# A nanobody against the albicidin resistance protein

Target, the bacterial albicidin resistance protein: MFEKYYTPEQRAQLAKRAEALGEERIREVEAEWPRLMEAVRAEMEKGTDPSAPRVQALARRWEALVEEFTGSDPGIEASLRRMYEQETTVHGINTASVRAMGEYIERALVADREEK

Starting nanobody, numbered sequentially along the chain: QVQLQESGGGLVQAGDSLRLSCAASGRTFSDYDVGWFRQAPGKEREFVAASGSYIAYADSVKGRFTISRNNAKNTVYLQMNSLKPEDTAVYYCVAGKGGGPFGLRPAENYDYWGQGTQVTVSS

Folding the sequences together gives this model.
């Protein structure tokens, strides 16, 4: 599956990024993602407005974690997006759920920029 | 439900090569992270290699071991070259979905574990 979306060069870049982050930071990121997704899901279930400061804080954390993975590389970001758009599951997570959270996060990031 | 069966372990001399295989049955797992852990007598399980969004190796095996997979055969391989006595361990094939894009190293991210195959490297 992953080789369908990432070129060999992109997979090499991801491996170098993982090495640069190191095992300790990777463990922190992996522990943070489930907590972050749970927090985002909870706010969505409550119907919290994406402009709320606590949702904007979650959105910034989400964006920062994604950027740690992608290195802000546009090609890798496009590959990641395509994978979540075309697959039903990624890393055992339902992609429809992740896309819904991502849309909510994007609304929060847009609202944050408009308030500044 | 996925079942993992390792093969290819054995007794070899230092400097030898071995290739471990892991056959998965039950369902295709092309969207799983797959990998290998090992446990030497009296030690904690340690990460060896994994393949997912990228490929990761433990520092102690980098350059000597190569992980690969054949999705058509639902099989994972570990090519182990230049074996050393410290590579002596039970090797476990693993598969999981739970670790996110970087989550190749922690053992808790793998839901399925094989029974293990013994690799013994004599000096």
């Amino acid at each position: 599956m992953f080789e369908k979306y990432y070129t060999p060069e992109q997979r090499a870049q991801l491996a170098k990024r993982a090495e640069a982050l190191g095992e300790e930071r990777i463990r922190e990121v992996e522990a943070e993602w489930p907590r972050l997704m749970e927090a985002v899901r909870a706010e969505m279930e409550k119907g919290t407005d994406p402009s709320a400061p606590r949702v904007q804080a979650l959105a910034r954390r989400w964006e920062a974690l994604v950027e740690e993975f992608t290195g802000s590389d546009p090609g890798i970001e496009a590959s990641l997006r395509r994978m979540y758009e075309q697959e039903t599951t990624v890393h055992g997570i339902n992609t429809a759920s992740v896309r819904a959270m991502g849309e909510y996060i994007e609304r929060a990031l847009v609202a944050d920029r408009e308030e500044k | 439900q996925v079942q993992l069966q390792e093969s290819g372990g054995g007794l070899v001399q230092a400097g030898d090569s071995l290739r471990l295989s892991c056959a998965a049955s039950g369902r295709t797992f092309s969207d799983y992270d797959v990998g290998w852990f090992r446990q030497a007598p009296g030690k904690e399980r340690e990460f060896v290699a994994a393949s997912g969004s990228y490929i990761a190796y433990a520092d102690s095996v980098k350059g000597r071991f190569t992980i690969s997979r054949n999705n058509a055969k639902n099989t994972v391989y570990l090519q182990m070259n230049s074996l050393k006595p410290e590579d002596t361990a039970v090797y476990y094939c693993v598969a999981g979905k739970g670790g996110g894009p970087f989550g190749l190293r922690p053992a808790e991210n793998y839901d399925y574990w094989g029974q293990g195959t013994q690799v013994t490297v004599s000096s």

Every structure and binding outcome described here was computed, and none was measured.

## CDR3 against the target's helices

Round 1 made the CDR3 edits P101A and P106I, and the variant came out ahead in the prediction. A101 kept the proline's contact with target F69. P106 had rested on target E30, whereas I106 lay across E23, I26 and R27. Isoleucine plausibly suits the nonpolar surface of I26 and the stems of its charged neighbours, though removing prolines could also have relaxed the loop. Both edits entered the current lead.

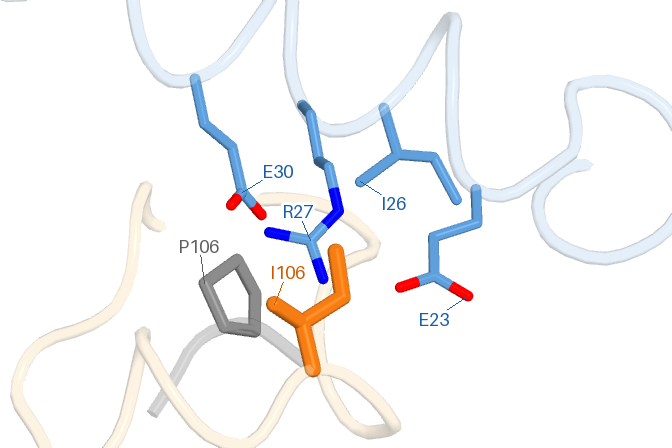
P106I beside target E23, I26, R27 and E30, with the old side chain gray, the new one orange and target residues blue. The close-ups each come from a single predicted structure, whose polar contacts are dashed; only those that persist from model to model count as bonds in the text.

Round 2 combined Y32L in CDR1 with F102Y and I106T in CDR3, and ranked far lower, with no dependable pose. F102 had occupied a largely hydrophobic patch formed by target L14, R17, A18, L21, I26 and F69, where an added hydroxyl may be hard to accommodate. Threonine also offered less nonpolar surface than I106. Y32 had only grazed target F2 and G92.

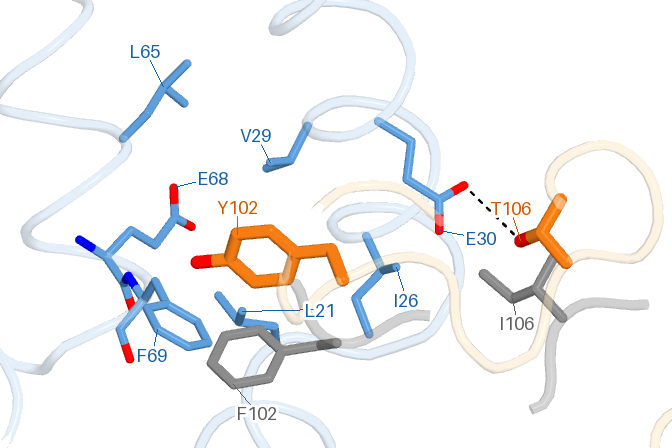
F102Y and I106T with target L21, I26, V29, E30 and F69.

## CDR1 and CDR2 at the target's 89–93 loop and R11

In round 3, D31Q in CDR1 and G52W in CDR2 were expected to reduce affinity sharply. The complex could not be modelled with confidence. D31 had nestled against target M1, T89 and V90, hydrogen-bonding to T89 and the backbone of V90, H91 and G92, a job well suited to a short carboxylate. G52 had bonded to target R11 through its backbone, a close approach that probably leaves little room for tryptophan.

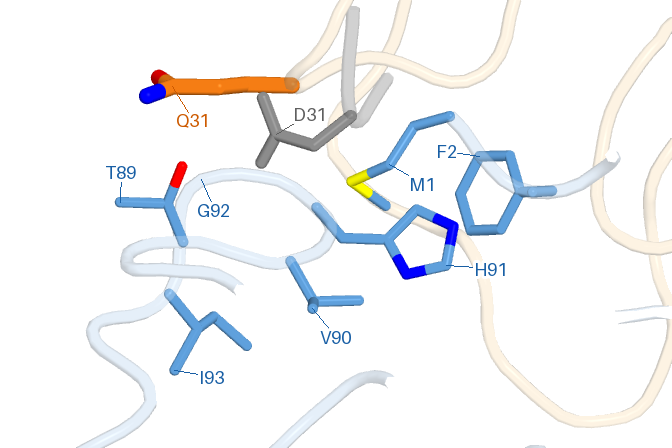
D31Q laid onto the earlier design's pose, near target M1, T89, V90, H91 and G92.

Round 4 brought D33N in CDR1 with S53P and Y54F in CDR2, and fell behind in the prediction, its placement uncertain. In the current lead, D33 hydrogen-bonded to target H91, the S53 backbone bonded to R11, and Y54 covered R11, L14, A15 and A18. Proline could have distorted that backbone, but the lost charge at 33 and lost hydroxyl at 54 are also candidates.

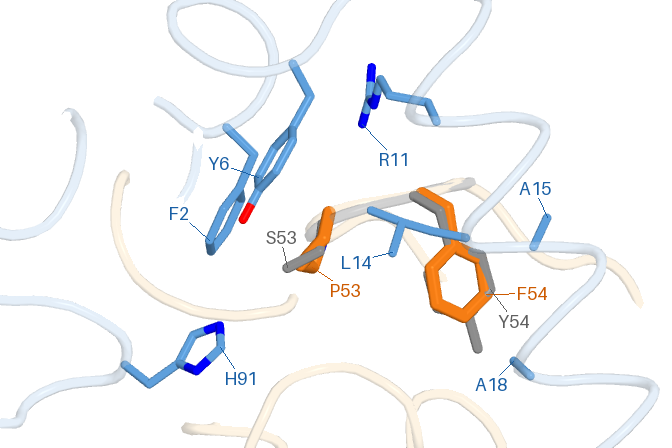
Y54F and S53P with target Y6, R11, L14, A15 and A18.

G52A and S53A, in round 5, ranked much lower and gave no reliable complex. Both binder positions had held target R11 through backbone hydrogen bonds, which alanine could in principle retain. That such small edits cost so much suggests the turn depends on glycine's conformational freedom, serine's hydroxyl, or both.

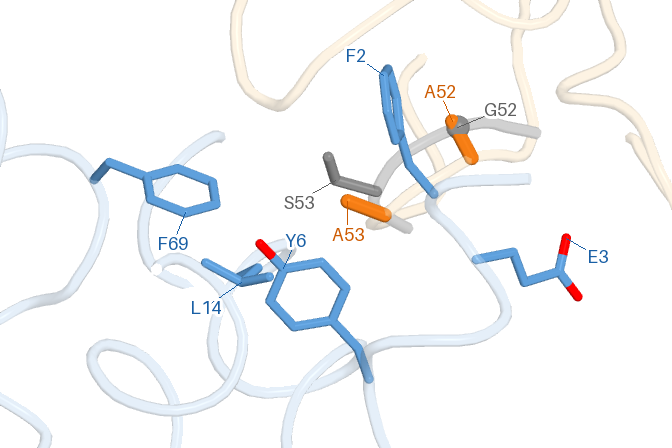
S53A and G52A near target F2, Y6, L14 and F69.

Round 6 paired D31H with Y32L and came out far behind in the prediction. No convincing pose remained. Histidine put a bulkier, mostly neutral ring where aspartate had bonded to the target's 89–93 loop. Y32 made only glancing contacts, but Y32L had also been part of round 2, so it cannot be assumed harmless.

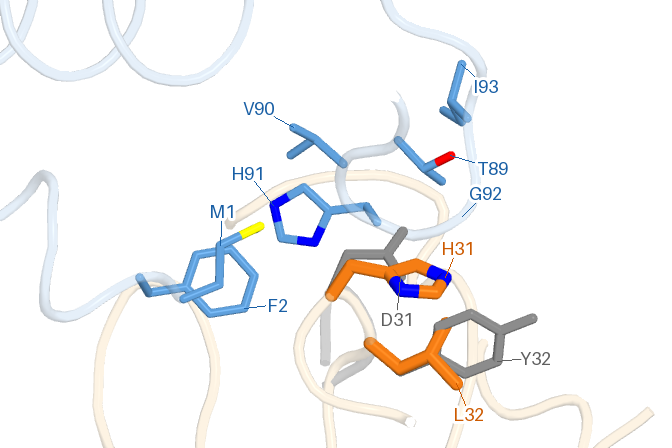
D31H and Y32L beside target M1, F2 and the loop from T89 to I93.

## CDR3 around target E30 and W33

For round 7, D33H in CDR1 with F102R and G103Y in CDR3, predicted affinity dropped steeply and the binding mode was unresolved. The edits removed the aspartate that bonded to target H91, put a charge in place of the ring in the hydrophobic patch, and added bulk where the G103 backbone bonded to target E30. Any of these could have been enough.

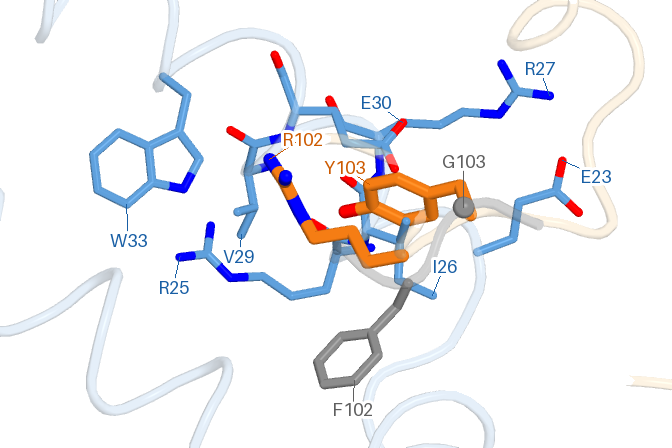
F102R and G103Y laid onto the earlier design's pose, near target I26, R27, V29, E30 and W33.

Round 8 introduced I55V in CDR2 with G99Y and G100E in CDR3, and came out far ahead in the prediction. The glycines had merely brushed target E30 and H91. Y99 now lay against target W33, P34, M37 and I93, a nonpolar surface that suits an aromatic ring. E100 reached in among F69, L80 and Y84, hydrogen-bonding to Y84 and H91, while its backbone bonded to W33. Those polar partners probably offset the cost of enclosing a carboxylate.

V55 sat more lightly on target R11 than isoleucine had. Binder Y32, S53 and A101 gained contacts with target G92, Y6 and E30 respectively, while I106 left E23 and N109 lost its bond to E30. All three edits were carried into the current lead.

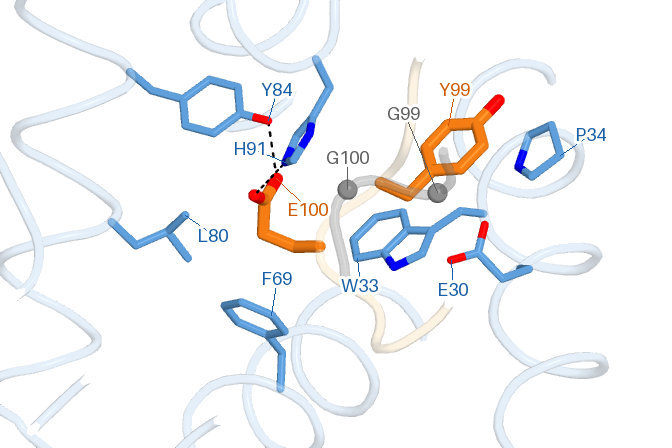
G100E and G99Y among target W33, P34, F69, L80, Y84 and H91.

Round 9 tried D31E, K97S and Y99L, and the variant ranked far lower. L99 reached the same target residues as tyrosine, and S97 in CDR3 stayed against H91 and G92, adding a bond to the H91 backbone. The longer E31, however, lost aspartate's side-chain bonds to the target loop, and binder E100 lost its bonds to Y84 and H91. The damage seems to have been to this polar network.

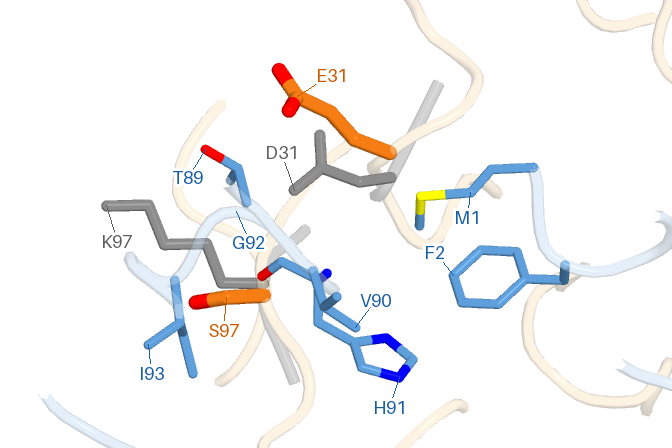
D31E and K97S beside target M1, T89, V90, H91 and G92.

With S51I and S53V in CDR2 and Y99R in CDR3, round 10 was expected to reduce affinity greatly. The model offered no trustworthy pose. S51 had only skimmed target R11, while S53 had touched Y6 and bonded to R11. Branched side chains may crowd that turn, and arginine seems a poor match for the nonpolar surface around target W33 and M37.

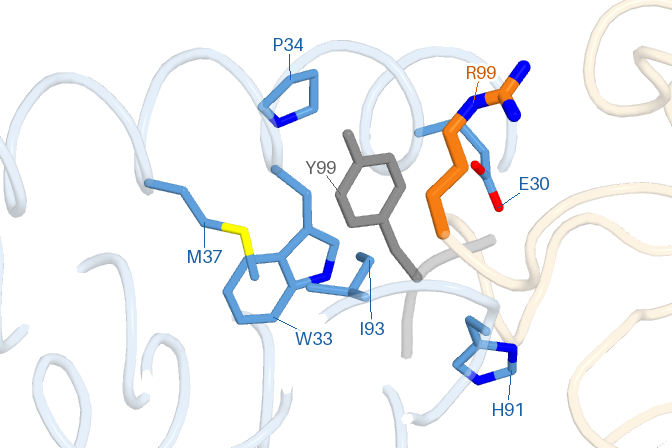
Y99R laid onto the earlier design's pose, near target W33, P34, M37 and I93.

## The flanks at target R11 and G92

Round 11, S53I with Y54D, finished far behind in the prediction, without a settled placement. Isoleucine added bulk at the backbone contact with target R11. Aspartate might seem a natural partner for that arginine, but Y54 had also covered target L14, A15 and A18, which a short, charged side chain would be unlikely to do.

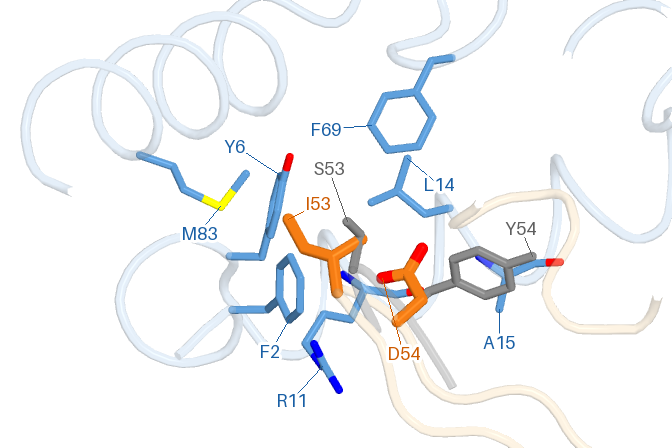
S53I and Y54D laid onto the earlier design's pose, near target Y6, R11, L14 and A15.

Y32N in CDR1 and G98Q in CDR3 made up round 12, which ranked much lower. N32 gave up the contact with target G92, and Q98, like the glycine, made only faint contacts. Binder D31 lost a bond to the H91 backbone. The CDR3 tip also moved: Y99 and E100 made backbone bonds to target E30, and E100 approached V29 while leaving W33 and L80. The edited positions may therefore help to place their neighbours.

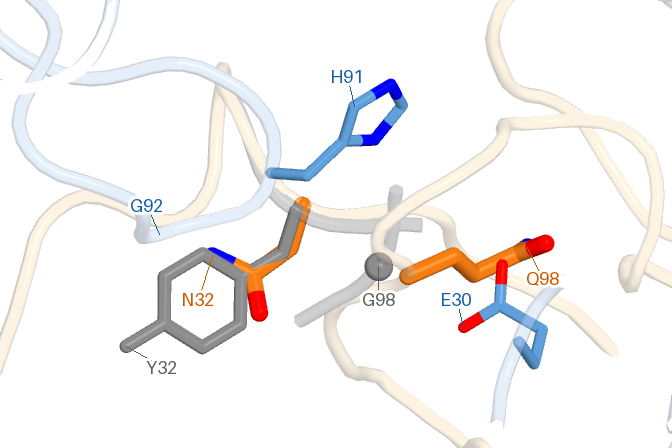
G98Q and Y32N with target E30, H91 and G92.

Round 13 combined D33E, S53N and I106P, and was predicted to lose a great deal of affinity. No pose could be assigned with confidence. By now D33 was only lightly in touch with target F2 and H91, and I106 rested on R27. The starting design had been posed with proline at 106, so disturbance of the S53 turn or of position 33 seems the likelier cause.

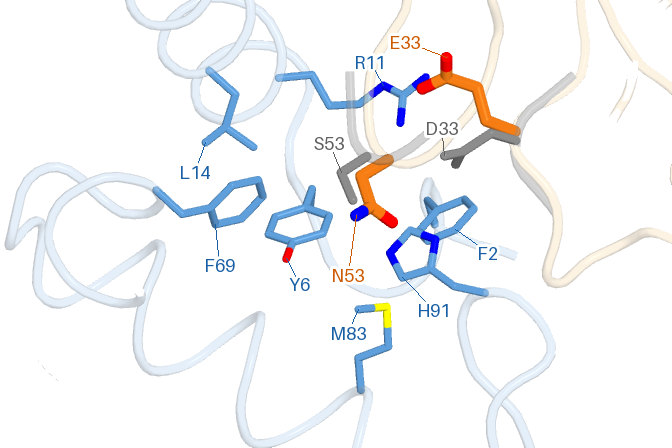
S53N and D33E laid onto the earlier design's pose, near target F2, Y6, R11 and H91.

In round 14, Y32F in CDR1 and R105A in CDR3 came out far behind in the prediction. F32 slipped off target G92 and just grazed F2, and A105 lacked even the arginine's faint contact with E19. These small changes do not explain so large a drop.

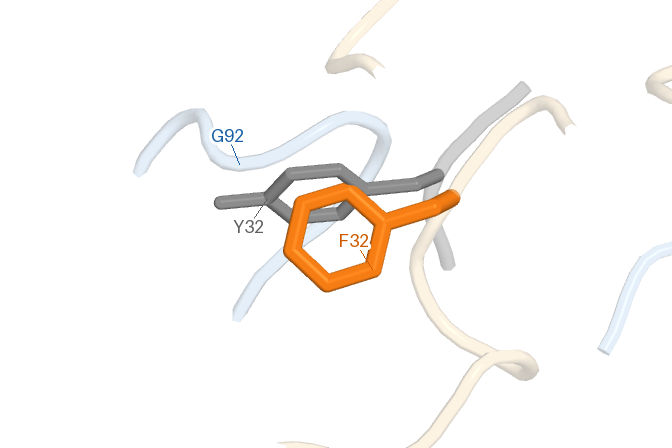
Y32F beside target G92.

## The target's H91 loop and the surfaces around F69

Round 15 placed tryptophans in CDR1 and CDR3, D31W and F102W, and ranked far lower. W31 kept contact with target T89 and backbone bonds to H91 and G92, but lost aspartate's side-chain bonds. W102 stayed in the hydrophobic patch without reaching L14. Binder D33, K97 and I106 picked up contacts, yet E100 lost its bond to target W33 and E108 its salt bridge to R27. The larger rings may have unseated the loops.

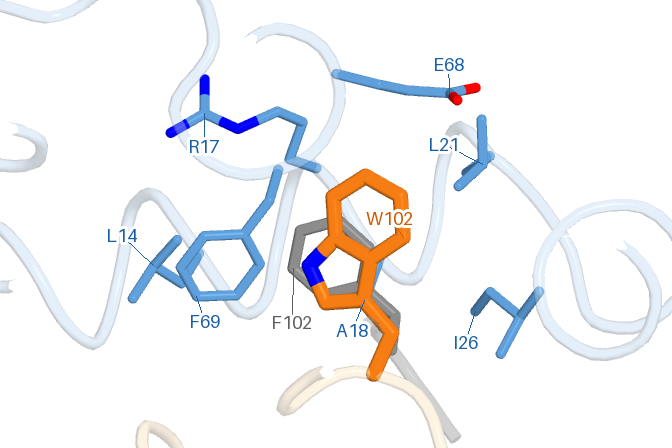
F102W among target L14, R17, A18, L21, I26 and F69.

D31E with Y99N, in round 16, was expected to reduce affinity. E31 kept only target M1, and N99 abandoned the surface around W33. Binder Y32 left G92, while K97, I106 and N109 gained contacts with H91, E23 and E30 respectively. The drop was milder than in round 9, which shared D31E and kept a hydrophobic residue at 99. The K97S edit there may have mattered, though the comparison does not isolate it.

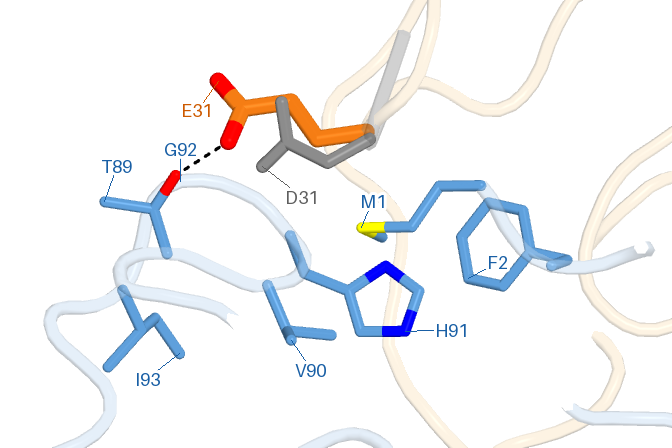
D31E beside target M1, T89, V90, H91 and G92.

Round 17 made the reversions Y99G and E100G, and fell far behind in the prediction. The glycines only brushed target E30 and H91, leaving the surfaces at W33 and Y84 unengaged, and the surrounding contacts returned to their earlier pattern. Because V55 remained, this assigns the gain of round 8 mainly to Y99 and E100 together, without dividing it between them.

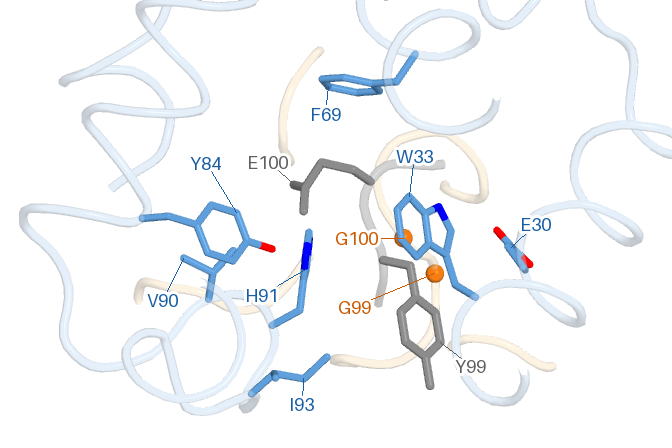
E100G and Y99G near target E30, W33, F69, Y84, H91 and I93.

Round 18 trimmed CDR2 and CDR3 with S51A and A101G, and ranked lower. A51 lost the serine's slight contact with target R11. A101 had fitted against target V29 and E30, whereas glycine only skimmed E30 and F69, and binder Y99 lost I93. The methyl group may both fill a small space and steady the loop.

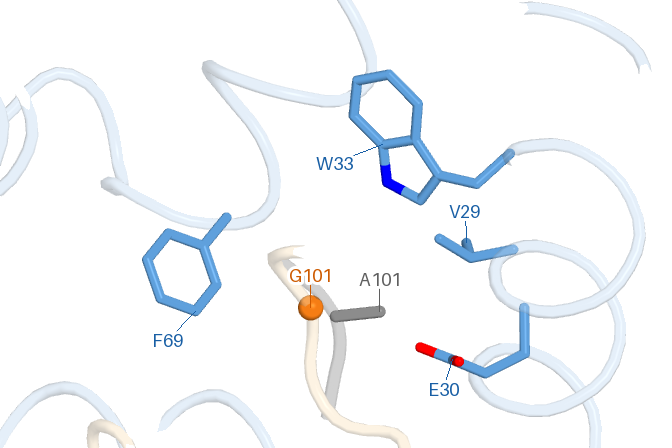
A101G with target V29, E30, W33 and F69.

The CDR3 edits G98A, F102L and E108Q of round 19 were expected to reduce affinity substantially. A98 remained marginal to the interface. L102 kept most of the hydrophobic patch but no longer reached target L21, and Q108 replaced the salt bridge to R27 with a hydrogen bond. Poorer filling, lost charge pairing and a stiffer backbone at 98 could each have contributed.

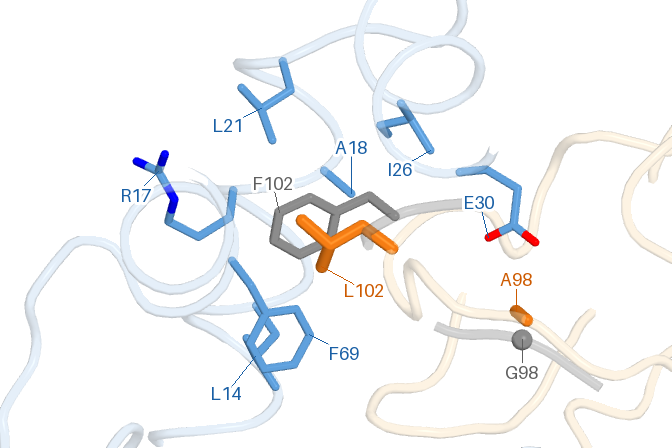
F102L and G98A with target L14, A18, L21, I26, E30 and F69.

## What this target wants from a binder

The best design was that of round 8, carrying I55V, G99Y, G100E, P101A and P106I. It ranked far higher than the start, and its predicted interface was moderately confident.

Final nanobody: QVQLQESGGGLVQAGDSLRLSCAASGRTFSDYDVGWFRQAPGKEREFVAASGSYVAYADSVKGRFTISRNNAKNTVYLQMNSLKPEDTAVYYCVAGKGYEAFGLRIAENYDYWGQGTQVTVSS

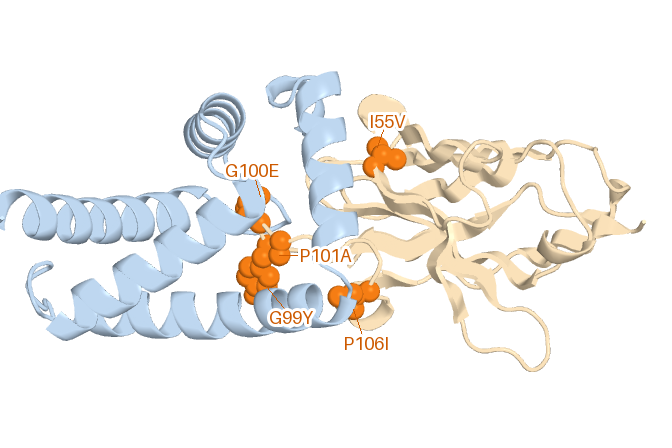
The whole final complex, with the target pale blue, the binder pale orange and side chains that differ from the start as orange spheres.

The predictions favor a CDR3 that fills the target's nonpolar surfaces while meeting the polar groups among them. That means tyrosine at binder position 99 against target W33, P34, M37 and I93, and glutamate at 100 bonding to Y84 and H91. Alanine at 101 fits against V29 and E30, and phenylalanine at 102 fills the patch lined by L14, L21, I26 and F69. Binder G103 bonds to target E30 through its backbone, while I106 and the acidic E108 hold R27.

On the flanks, they favor the short aspartate at binder position 31, supported by Y32 and K97, against the target's 89–93 loop. In CDR2 they favor a compact G52–S53 turn at target R11, with Y54 covering the adjoining helix. Framework K62 adds a salt bridge to target E19, which was never tested.

The predictions argue against lengthening or neutralizing D31, altering the CDR2 turn, replacing Y32 or F102 even conservatively, and stripping the side chains from 99 and 100. Every round changed several residues, so these preferences are inferences from combinations, and the evidence is firmest for the Y99–E100 pair.